# Reading a Binder Interface on QueE, One Mutant at a Time

The target is 7-carboxy-7-deazaguanine synthase, QueE, from Pseudonocardiaceae, an enzyme in the pathway to 7-deazapurine nucleosides. The binder is a minibinder of 68 residues. Nobody has measured binding here: every structure and every outcome below is computed by a prediction model.

Target sequence: MADAFISFQGEGPMIGHRAAFVRISGHRGSDIAAWLECQRVDLLVLTGDEPLRQQQALVELARSVGTSVRLLVETQGTITPAREVAELVDVFVVNVKLAHSGVARTARIVPEAIAALAVTGKAHWKFVARTISDLGEIADLVEEFALRPVWVVPYGTTPAAVLDGQRRLADAVLGRGWNLSTRLHILL

Starting binder sequence: MSESSRKGWAAAIRHRHDDGSVTLLAGYQRRGRIEIFDPFDPSSLEAIDLDFETREAFEAFLEEYAAR

Predicted complex (target, then binder):
Amino acid sequence: MADAFISFQGEGPMIGHRAAFVRISGHRGSDIAAWLECQRVDLLVLTGDEPLRQQQALVELARSVGTSVRLLVETQGTITPAREVAELVDVFVVNVKLAHSGVARTARIVPEAIAALAVTGKAHWKFVARTISDLGEIADLVEEFALRPVWVVPYGTTPAAVLDGQRRLADAVLGRGWNLSTRLHILL
Amino acid sequence: MSESSRKGWAAAIRHRHDDGSVTLLAGYQRRGRIEIFDPFDPSSLEAIDLDFETREAFEAFLEEYAAR
């Protein structure tokens, strides 16, 4: 089963939880469900190349595993979930790209998709921030779309960069009423 | 009256009616108008020429609209 593994959730609202991670890339839901029975996890994280691009497969997987595990979908917030997907998923972690990603705003900010995710009541909005000015960009999006809860993750691919980023951003994130997340998988 | 001074706001409303049914409504205000739609049906989009001064007034309008 390609791209399926057990690890800790490294960022965001479920940080530190032991979970099964699955990239939807044509896998059959019954294969994943059978594998999960051997893993003794209560959290399944769907990730990879935008899981919401494969919503029929997502529904098949969700129905195959049933309610024995919580289902978390990591998405970029650019694709509207179908109603059935919104009903079956327990948590959306929405990784909205900011300007520092280099992606054009019209490609990374899709109001229809944001509205659909927000109305589910299941979305957590996660942003990678490099600088204090990135927090200003997040604040503008939060005001525009009434996003909550907000999670800020420091930019960095090394332990030193992650720790330095957390220290630089912590007071500002706290003052704005948002959550700060480390990147546990980088620190380990 | 300047476009640069206007804020865009979006809101999503879940309204439960007395009969137990639920209306889902999304609204997006910018550039002096409001777009309203069912978040799971983009073809439902309607445009209304209204421009609220506060987010609170905008959300109250959407809640009233959803209750109809």
């Amino acid at each position: 089963m390609a791209d399926a593994f057990i690890s800790f959730q490294g960022e965001g609202p479920m940080i530190g939880h032991r979970a099964a991670f699955v990239r939807i890339s044509g896998h059959r839901g019954s294969d994943i469900a059978a594998w999960l029975e051997c893993q003794r996890v209560d959290l399944l994280v769907l990730t990879g190349d935008e899981p919401l691009r494969q919503q029929q497969a997502l529904v098949e997987l969700a129905r195959s595993v049933g309610t024995s595990v919580r289902l978390l979908v990591e998405t970029q917030g650019t694709i509207t979930p179908a109603r059935e997907v919104a009903e079956l998923v327990d948590v959306f972690v929405v990784n909205v790209k900011l300007a520092h990603s280099g992606v054009a705003r019209t490609a990374r900010i899709v109001p229809e998709a944001i509205a659909a995710l927000a109305v589910t009541g299941k979305a957590h909005w996660k942003f990678v921030a490099r600088t204090i000015s990135d927090l200003g960009e997040i604040a503008d999006l939060v005001e525009e779309f009434a996003l909550r809860p907000v999670w800020v993750v420091p930019y960095g691919t090394t332990p030193a960069a992650v720790l330095d980023g957390q220290r630089r951003l912590a007071d500002a994130v706290l003052g704005r009423g948002w959550n700060l997340s480390t990147r546990l998988h980088i620190l380990l | 009256m300047s476009e640069s001074s206007r804020k865009g706001w979006a809101a999503a409303i879940r309204h439960r009616h007395d009969d137990g049914s639920v209306t889902l409504l999304a609204g997006y205000q910018r550039r002096g108008r409001i777009e309203i739609f069912d978040p799971f049906d983009p073809s439902s989009l309607e445009a209304i020429d209204l421009d609220f001064e506060t987010r609170e007034a905008f959300e109250a309008f959407l809640e009233e609209y959803a209750a109809r």

In the starting model, the binder's Phe40 lies among the target's Pro81, Ala82, Arg83, Ala86, Ala116 and Val119. Binder residues Ala12, Leu24 and Pro39 also rest on Val119, and Phe37 covers Glu112 and Ala115. Asp38 forms a salt bridge with target Arg83. At the other end, the backbone of binder Ala10 hydrogen-bonds with the backbone of target Glu144, while Lys7 and Arg55 reach the acidic stretch around Glu143.

Each problem below compares a mutant with the running best, the design that holds the lead at that moment.

## The Phe40 loop and the second strand

Problem: Describe the change in predicted affinity resulting from threonine in place of Leu24 and proline in place of Phe40. Leu24, on the second strand, packs against target Val119; Phe40, in a loop, has the broad set of neighbours described above.

Solution: Predicted affinity falls, and by a large margin, so the running best is unchanged. Neither new residue is placed with confidence. A likely reason is lost nonpolar surface, since both replacements are smaller, but the pair cannot be separated.

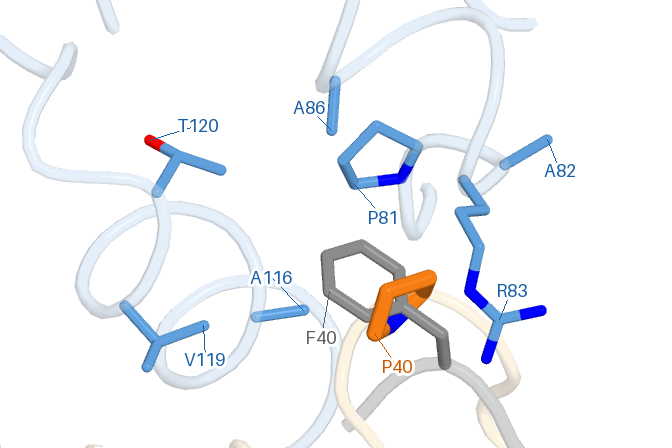
Proline in place of Phe40, with the old side chain gray, the new one orange and target residues, including Pro81, Arg83 and Val119, blue. These views use one predicted model apiece and draw its polar contacts as dashes; some don't hold up in repeat predictions, and the text doesn't count them.

Problem: Is the mutant with tyrosine in place of Leu24 and arginine in place of Leu45 a poorer binder of the target than the running best? Leu24 touches Val119, while Leu45, in a loop, has no steady partner.

Solution: No, it is predicted to be a better binder, and both mutations carry forward. Tyr24 now packs on target Arg83 as well as Val119, Arg45 forms a salt bridge with target Glu112, and binder Pro42 settles against Glu112 too. The opposite charges of Arg45 and Glu112 probably help, though Tyr24 may contribute as much.

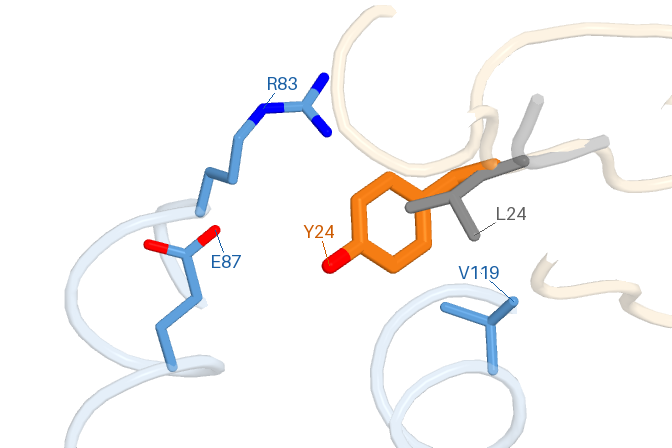
Tyrosine in place of Leu24, near target residues Arg83, Glu87 and Val119.

Problem: If we introduced alanine in place of Ser4, arginine in place of Lys7 and threonine in place of Ile13, should we expect the binder to improve? In the running best, the two helix residues, Ser4 and Lys7, touch nothing steadily, and Ile13 on the first strand only grazes Val119.

Solution: No, the prediction is a decline, and the running best stays. The new residues make no better contacts than the old ones. The side chain of binder Arg14 even gains hydrogen bonds to the backbone of target Val119 and Thr120, so the contacts do not explain the result.

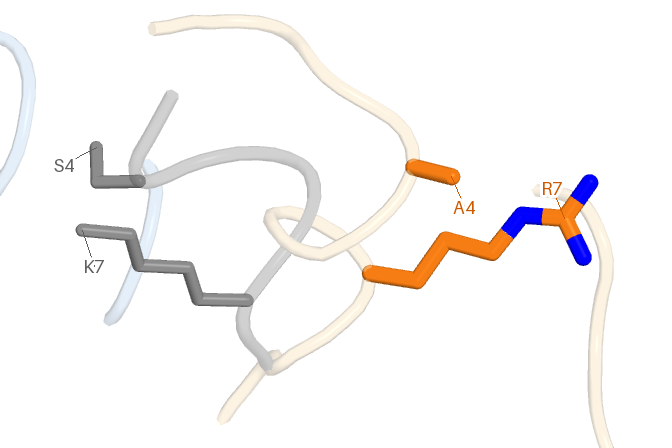
Alanine in place of Ser4 and arginine in place of Lys7, the old binder laid onto the new pose, with no target residue close enough to be drawn.

Problem: Should aspartate in place of Pro39 together with tyrosine in place of Phe40 be considered a gain-of-binding variant? Pro39 rests on target Ala115, Ala116 and Val119, beside Phe40 in its pocket.

Solution: No, it is predicted to lose binding heavily, and it is set aside. Neither new side chain has a confident position. Both mutations add polarity where the target is largely nonpolar, which may be the trouble; which one matters more is unknown.

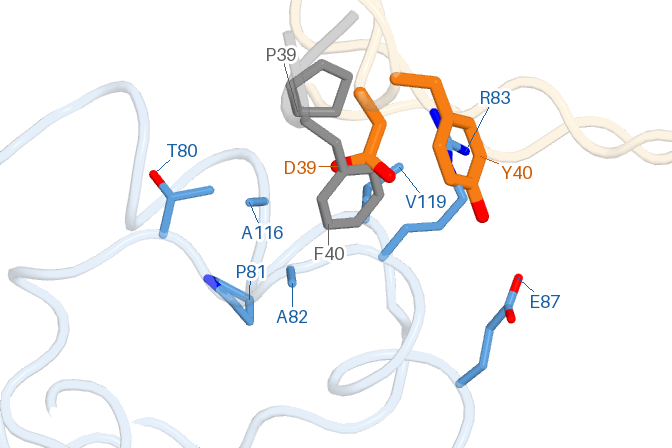
Tyrosine in place of Phe40 and aspartate in place of Pro39, the mutant laid onto the earlier pose, near target Arg83, Ala116 and Val119.

## The first strand and the acidic edge

Problem: I'm planning to introduce valine in place of Ala10. What happens to binding? Ala10 sits on the first strand, its backbone hydrogen-bonded to that of target Glu144 and its side chain against target Phe145.

Solution: Predicted binding increases, and Val10 joins the running best. Both contacts survive, although binder Tyr28 lets go of Glu144. As this mutation is alone, the gain belongs to it; a larger nonpolar side chain probably covers Phe145 better.

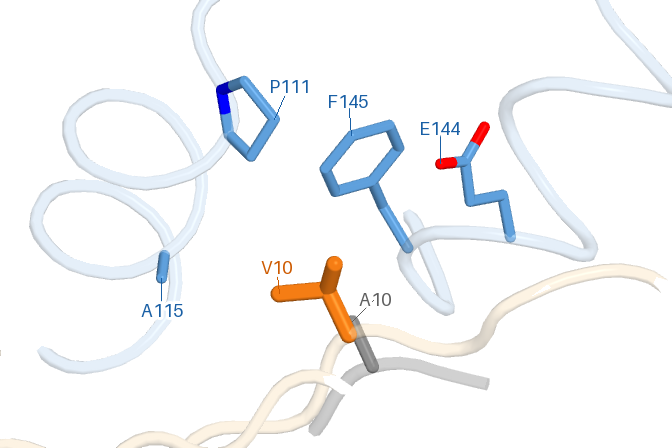
Valine in place of Ala10, near target Pro111, Ala115, Glu144 and Phe145.

Problem: Does the mutant with glutamate in place of Gly8, arginine in place of Tyr24 and leucine in place of Phe40 bind the target more tightly than the running best does? Gly8 skims target Glu144, Tyr24 covers Arg83 and Val119, and Phe40 fills its pocket.

Solution: No, it is predicted to bind far less tightly, and the running best holds. None of the three new residues is confidently placed. Two of them would set like charges side by side, Glu8 near Glu144 and Arg24 near Arg83, a plausible but unisolated cause.

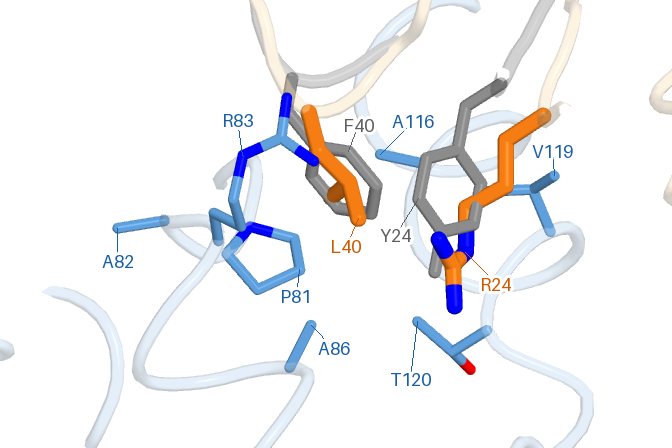
Leucine in place of Phe40 and arginine in place of Tyr24, near target Pro81, Arg83, Ala116 and Val119.

Problem: Describe the change in predicted affinity resulting from arginine in place of Lys7, serine in place of Ala11 and glutamate in place of Asp49. Lys7 now has a salt bridge with target Glu143; Ala11 and Asp49 have no steady contacts.

Solution: Predicted affinity rises, and all three mutations are kept. Curiously, none of the new residues holds a steady contact, and the Lys7 salt bridge is gone. Binder Trp9 gains a hydrogen bond to Glu143, but the contacts do not clearly account for the gain.

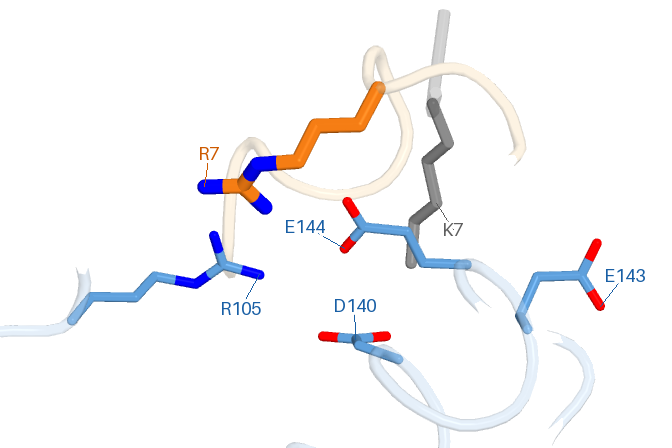
Arginine in place of Lys7, near target Arg105, Asp140, Glu143 and Glu144.

Problem: Is the mutant with alanine in place of Val10 and in place of Glu56 a poorer binder of the target than the running best? Val10 packs on Phe145; Glu56, on the second helix, touches nothing steadily.

Solution: Yes, it is predicted to be poorer, so Val10 and Glu56 remain. Ala10 keeps the backbone bond and some packing on Phe145. Tyr28 regains its hydrogen bond to Glu144, while Trp9 loses the one to Glu143. Less nonpolar cover on Phe145 is a reasonable inference, though the change at Glu56 clouds it.

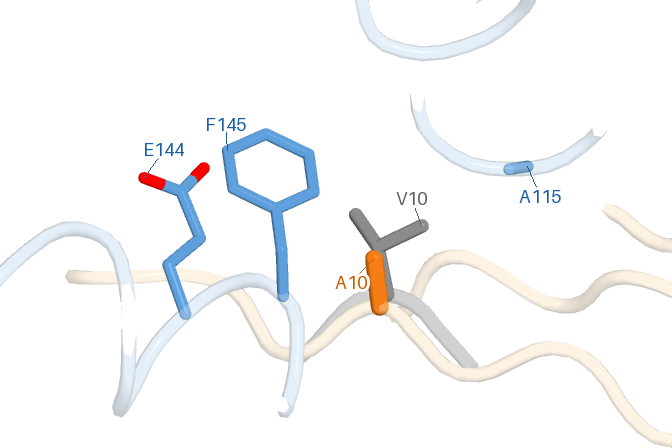
Alanine in place of Val10, near target Ala115, Glu144 and Phe145.

Problem: If we introduced methionine in place of Ser2, leucine in place of Arg7 and leucine in place of Phe40, should we expect the binder to improve? Ser2 and Arg7 have no steady contacts; Phe40 is still deep in contact with Pro81, Arg83, Ala86, Ala116 and Val119.

Solution: No, a large decline is predicted, and nothing carries forward. All three new residues lack a confident position. Leucine is nonpolar but has no aromatic ring, which may leave the pocket less well filled.

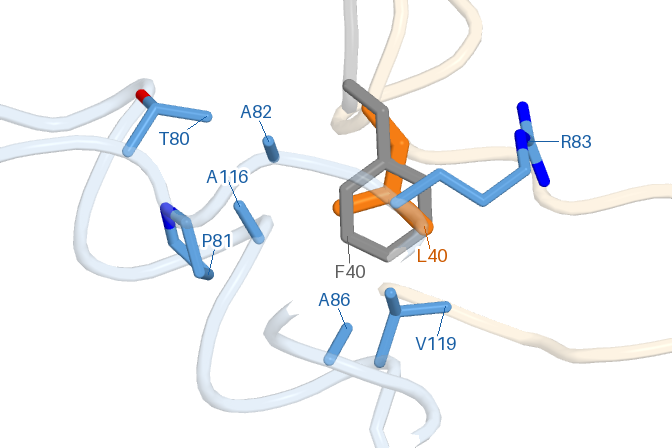
Leucine in place of Phe40, near target Pro81, Arg83, Ala86, Ala116 and Val119.

## Across the strands

Problem: Should arginine in place of Tyr28, leucine in place of Ile34 and threonine in place of Ser44 be considered a gain-of-binding variant? Tyr28 packs on target Pro111; the other two touch nothing steadily.

Solution: Yes, it is predicted to gain binding, and the trio enters the running best. Arg28 still packs on Pro111, while binder Arg7 now lies against target Arg105 and Glu144. Attraction between Arg7 and Glu144 may help, despite the like charge of Arg105, but no single mutation can claim the gain.

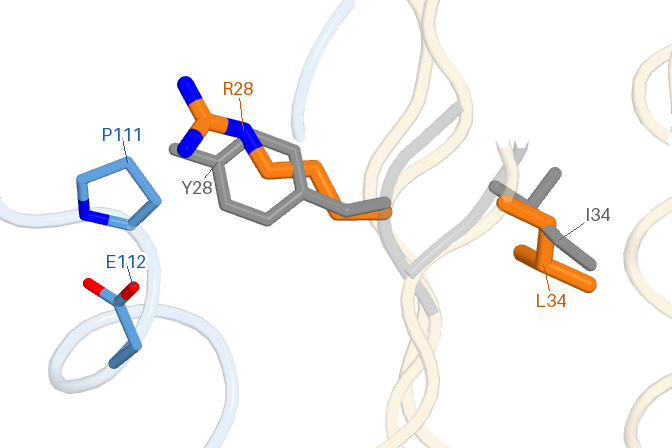
Arginine in place of Tyr28 and leucine in place of Ile34, near target Pro111 and Glu112.

Problem: I'm planning to introduce serine in place of Ala12 and tyrosine in place of Asp38. What happens to binding? Ala12 packs on target Ala115 and Val119, and Asp38 holds its salt bridge with Arg83.

Solution: Predicted binding decreases sharply, and the running best stands. Neither replacement is placed with confidence. Tyrosine has no negative charge to offer Arg83, a likely part of the loss.

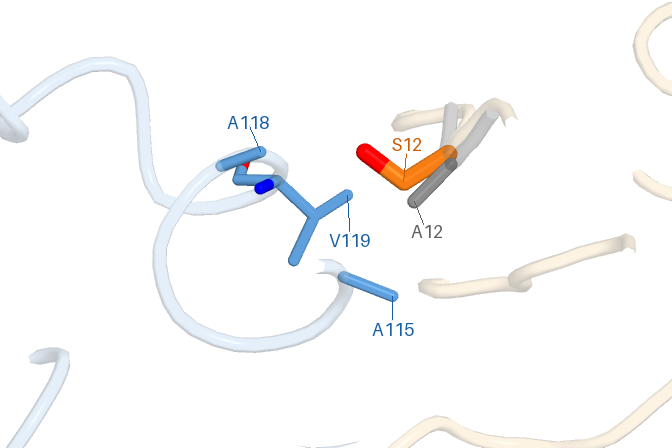
Serine in place of Ala12, the mutant laid onto the earlier pose, near target Ala115, Ala118 and Val119.

Problem: Does the mutant with glutamate in place of Arg7, leucine in place of Ala12 and tryptophan in place of Tyr24 bind the target more tightly than the running best does? Arg7 touches Arg105 and Glu144, Ala12 touches Ala115 and Val119, and Tyr24 touches Arg83 and Val119.

Solution: No, far less tightly by prediction, and the old residues stay. The new ones have no dependable positions. Leucine and tryptophan are bulkier than what they replace and may crowd the surface, though Glu7 could also be at fault.

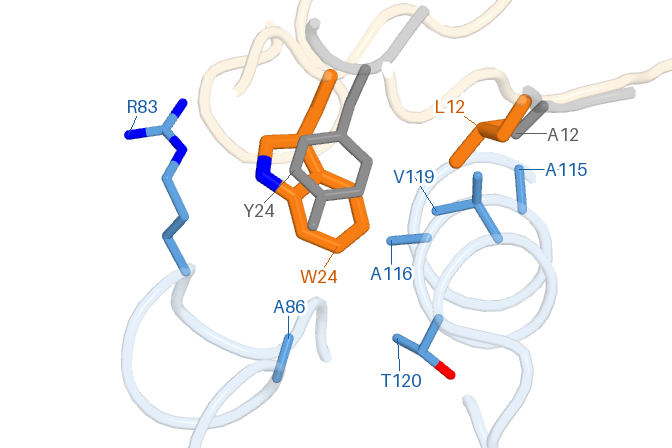
Leucine in place of Ala12 and tryptophan in place of Tyr24, near target Arg83, Ala115 and Val119.

## The helices and the Glu112 corner

Problem: Describe the change in predicted affinity resulting from aspartate in place of Ser4. Ser4, on the first helix, now packs on target Asp140 and Glu143.

Solution: Predicted affinity holds steady, and the running best keeps Ser4. Asp4 loses those contacts, perhaps because its negative charge faces two others. Their loss appears to cost little.

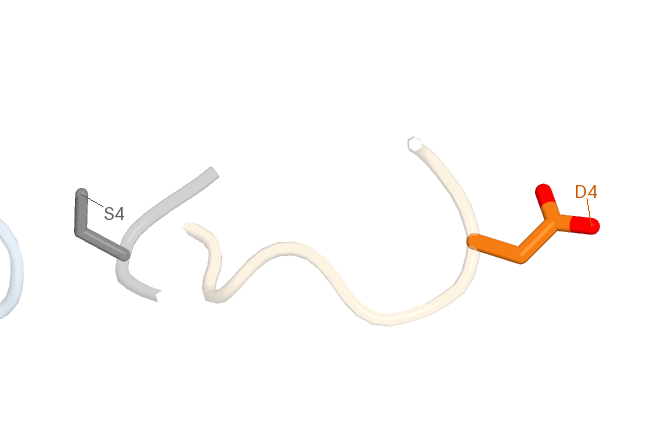
Aspartate in place of Ser4, the old binder laid onto the new pose, with no target residue close enough to be drawn.

Problem: Is the mutant with serine in place of Arg28 and glutamate in place of Arg45 a poorer binder of the target than the running best? Arg28 packs on Pro111, and Arg45 is paired with Glu112.

Solution: Yes, much poorer by prediction, and both arginines stay. The binder adopts a different pose, in which Ser28 just grazes target Arg23 and Glu45 has no steady contact. Glu45 would repel Glu112 in the old pose, which may help explain the shift.

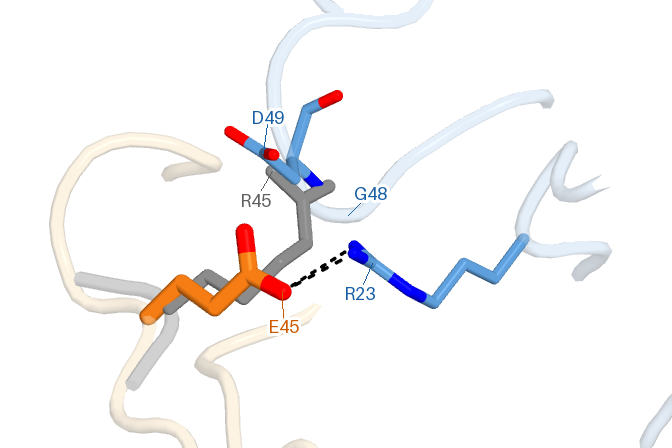
Glutamate in place of Arg45, the old binder laid onto the new pose, near target Arg23, Gly48 and Asp49.

Problem: If we introduced leucine in place of Phe37, isoleucine in place of Pro42 and glycine in place of Arg55, should we expect the binder to improve? Phe37 and Pro42 pack on Glu112. The side chain of Arg55, on the second helix, hydrogen-bonds to the backbone of Glu143 and Glu144 and packs on Ala146.

Solution: No, a steep decline is predicted, and the running best remains. No new residue is confidently placed. Glycine has no side chain with which to replace the bonds of Arg55, a probable contributor.

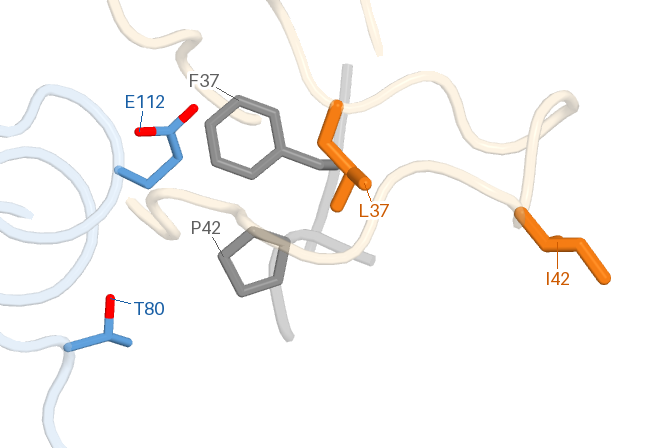
Isoleucine in place of Pro42 and leucine in place of Phe37, the mutant laid onto the earlier pose, near target Thr80 and Glu112.

Problem: Should glutamine in place of Glu3, lysine in place of Pro42 and glutamine in place of Arg55 be considered a gain-of-binding variant? Glu3 lies near the like-charged Asp140; Pro42 and Arg55 have the roles just described.

Solution: No, it is predicted to lose a great deal of binding, and it is not kept. Lys42 still packs on Glu112, but Gln55 keeps only the bond to the backbone of Glu143, and Trp9 loses its bond to that residue. Glutamine is shorter than arginine and uncharged, so it may anchor this edge less well.

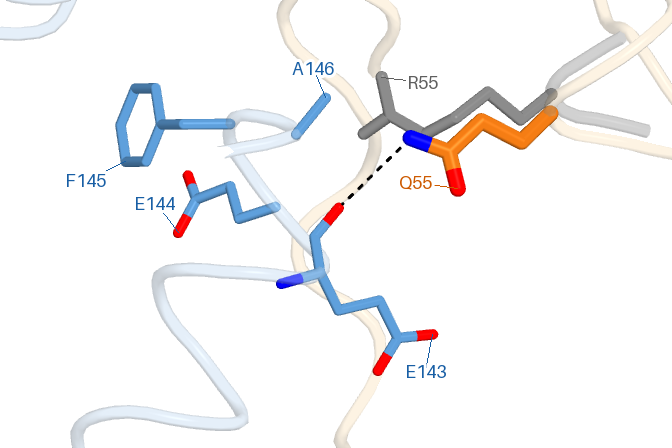
Glutamine in place of Arg55, near target Glu143, Glu144, Phe145 and Ala146.

## Back to the loop around Phe40

Problem: I'm planning to introduce leucine in place of Ala26, glutamine in place of Asp38 and valine in place of Pro39. What happens to binding? Ala26 skims Ala115, Asp38 pairs with Arg83, and Pro39 packs on Ala116 and Val119.

Solution: Predicted binding decreases by a large margin, and the running best is untouched. Confidence in all three new positions is lacking. Glutamine is polar but neutral, so it cannot restore the salt bridge to Arg83, one likely cost among several possible.

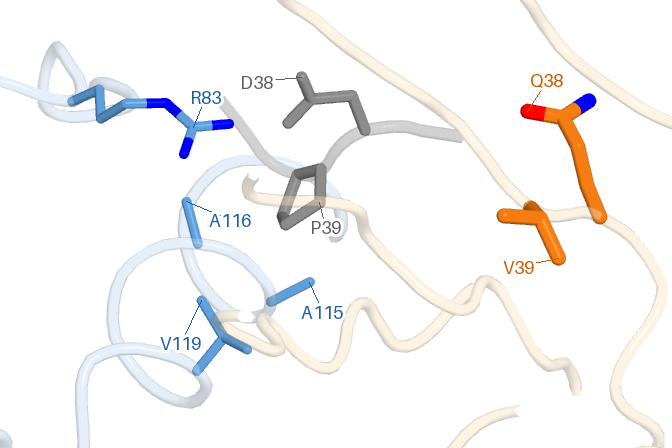
Valine in place of Pro39 and glutamine in place of Asp38, the mutant laid onto the earlier pose, near target Arg83, Ala115, Ala116 and Val119.

Problem: Does the mutant with glutamate in place of Tyr24, asparagine in place of Phe37 and tyrosine in place of Phe40 bind the target more tightly than the running best does? Tyr24 covers Arg83 and Val119, Phe37 covers Glu112, and Phe40 now reaches Thr120 besides its usual neighbours.

Solution: No, it is predicted to bind far less tightly, and the running best stays in place. The new residues are not reliably positioned. All three are more polar than the originals, which probably suits the nonpolar parts of this surface poorly.

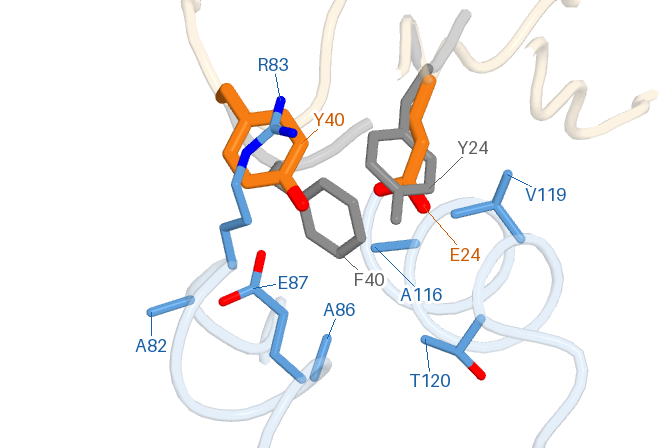
Tyrosine in place of Phe40 and glutamate in place of Tyr24, the mutant laid onto the earlier pose, near target Arg83, Ala116 and Val119.

## What this target wants from a binder

The overall best is the running best formed when Arg28, Leu34 and Thr44 came in. It also carries Arg7, Val10, Ser11, Tyr24, Arg45 and Glu49, and it is predicted to bind far better than the starting design, through a confidently modelled interface.

Final binder sequence: MSESSRRGWVSAIRHRHDDGSVTYLAGRQRRGRLEIFDPFDPSTREAIELDFETREAFEAFLEEYAAR

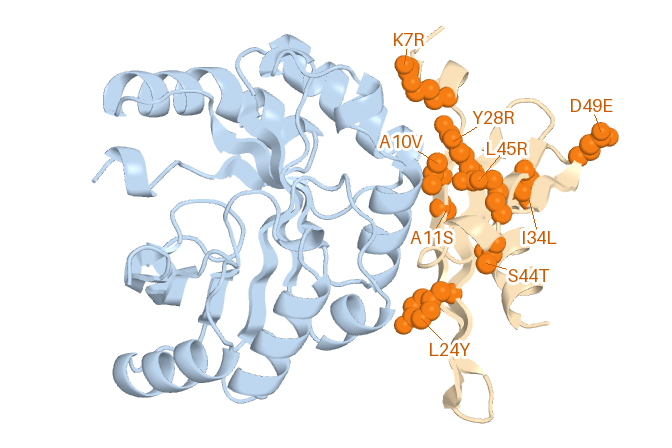
The whole final complex, target pale blue and binder pale orange, with side chains that differ from the start as orange spheres.

The predictions favor an aromatic, nonpolar residue at position 40, set among target Pro81, Arg83, Ala86, Ala116 and Val119. Proline, leucine and tyrosine there all appear in mutants with large predicted losses, though never alone. Beside it, they favor proline at 39, tyrosine at 24 and a small nonpolar residue at 12.

Charge should answer charge: aspartate at 38 for target Arg83, arginine at 45 for Glu112. Arginine at 55 suits the backbone of Glu143 and Glu144. Valine at 10, against Phe145, has the clearest support, because it was tested alone. Position 4 looks tolerant of aspartate. Arginine at 7 is less certain, having appeared in both a losing and a winning set.

What to avoid, on these predictions, is polarity against the Ala116 and Val119 surface, negative charge facing Glu112, and the loss of the side chain at 55. Most of these mutations came in groups, so such warnings are best held as inferences until each is tried alone.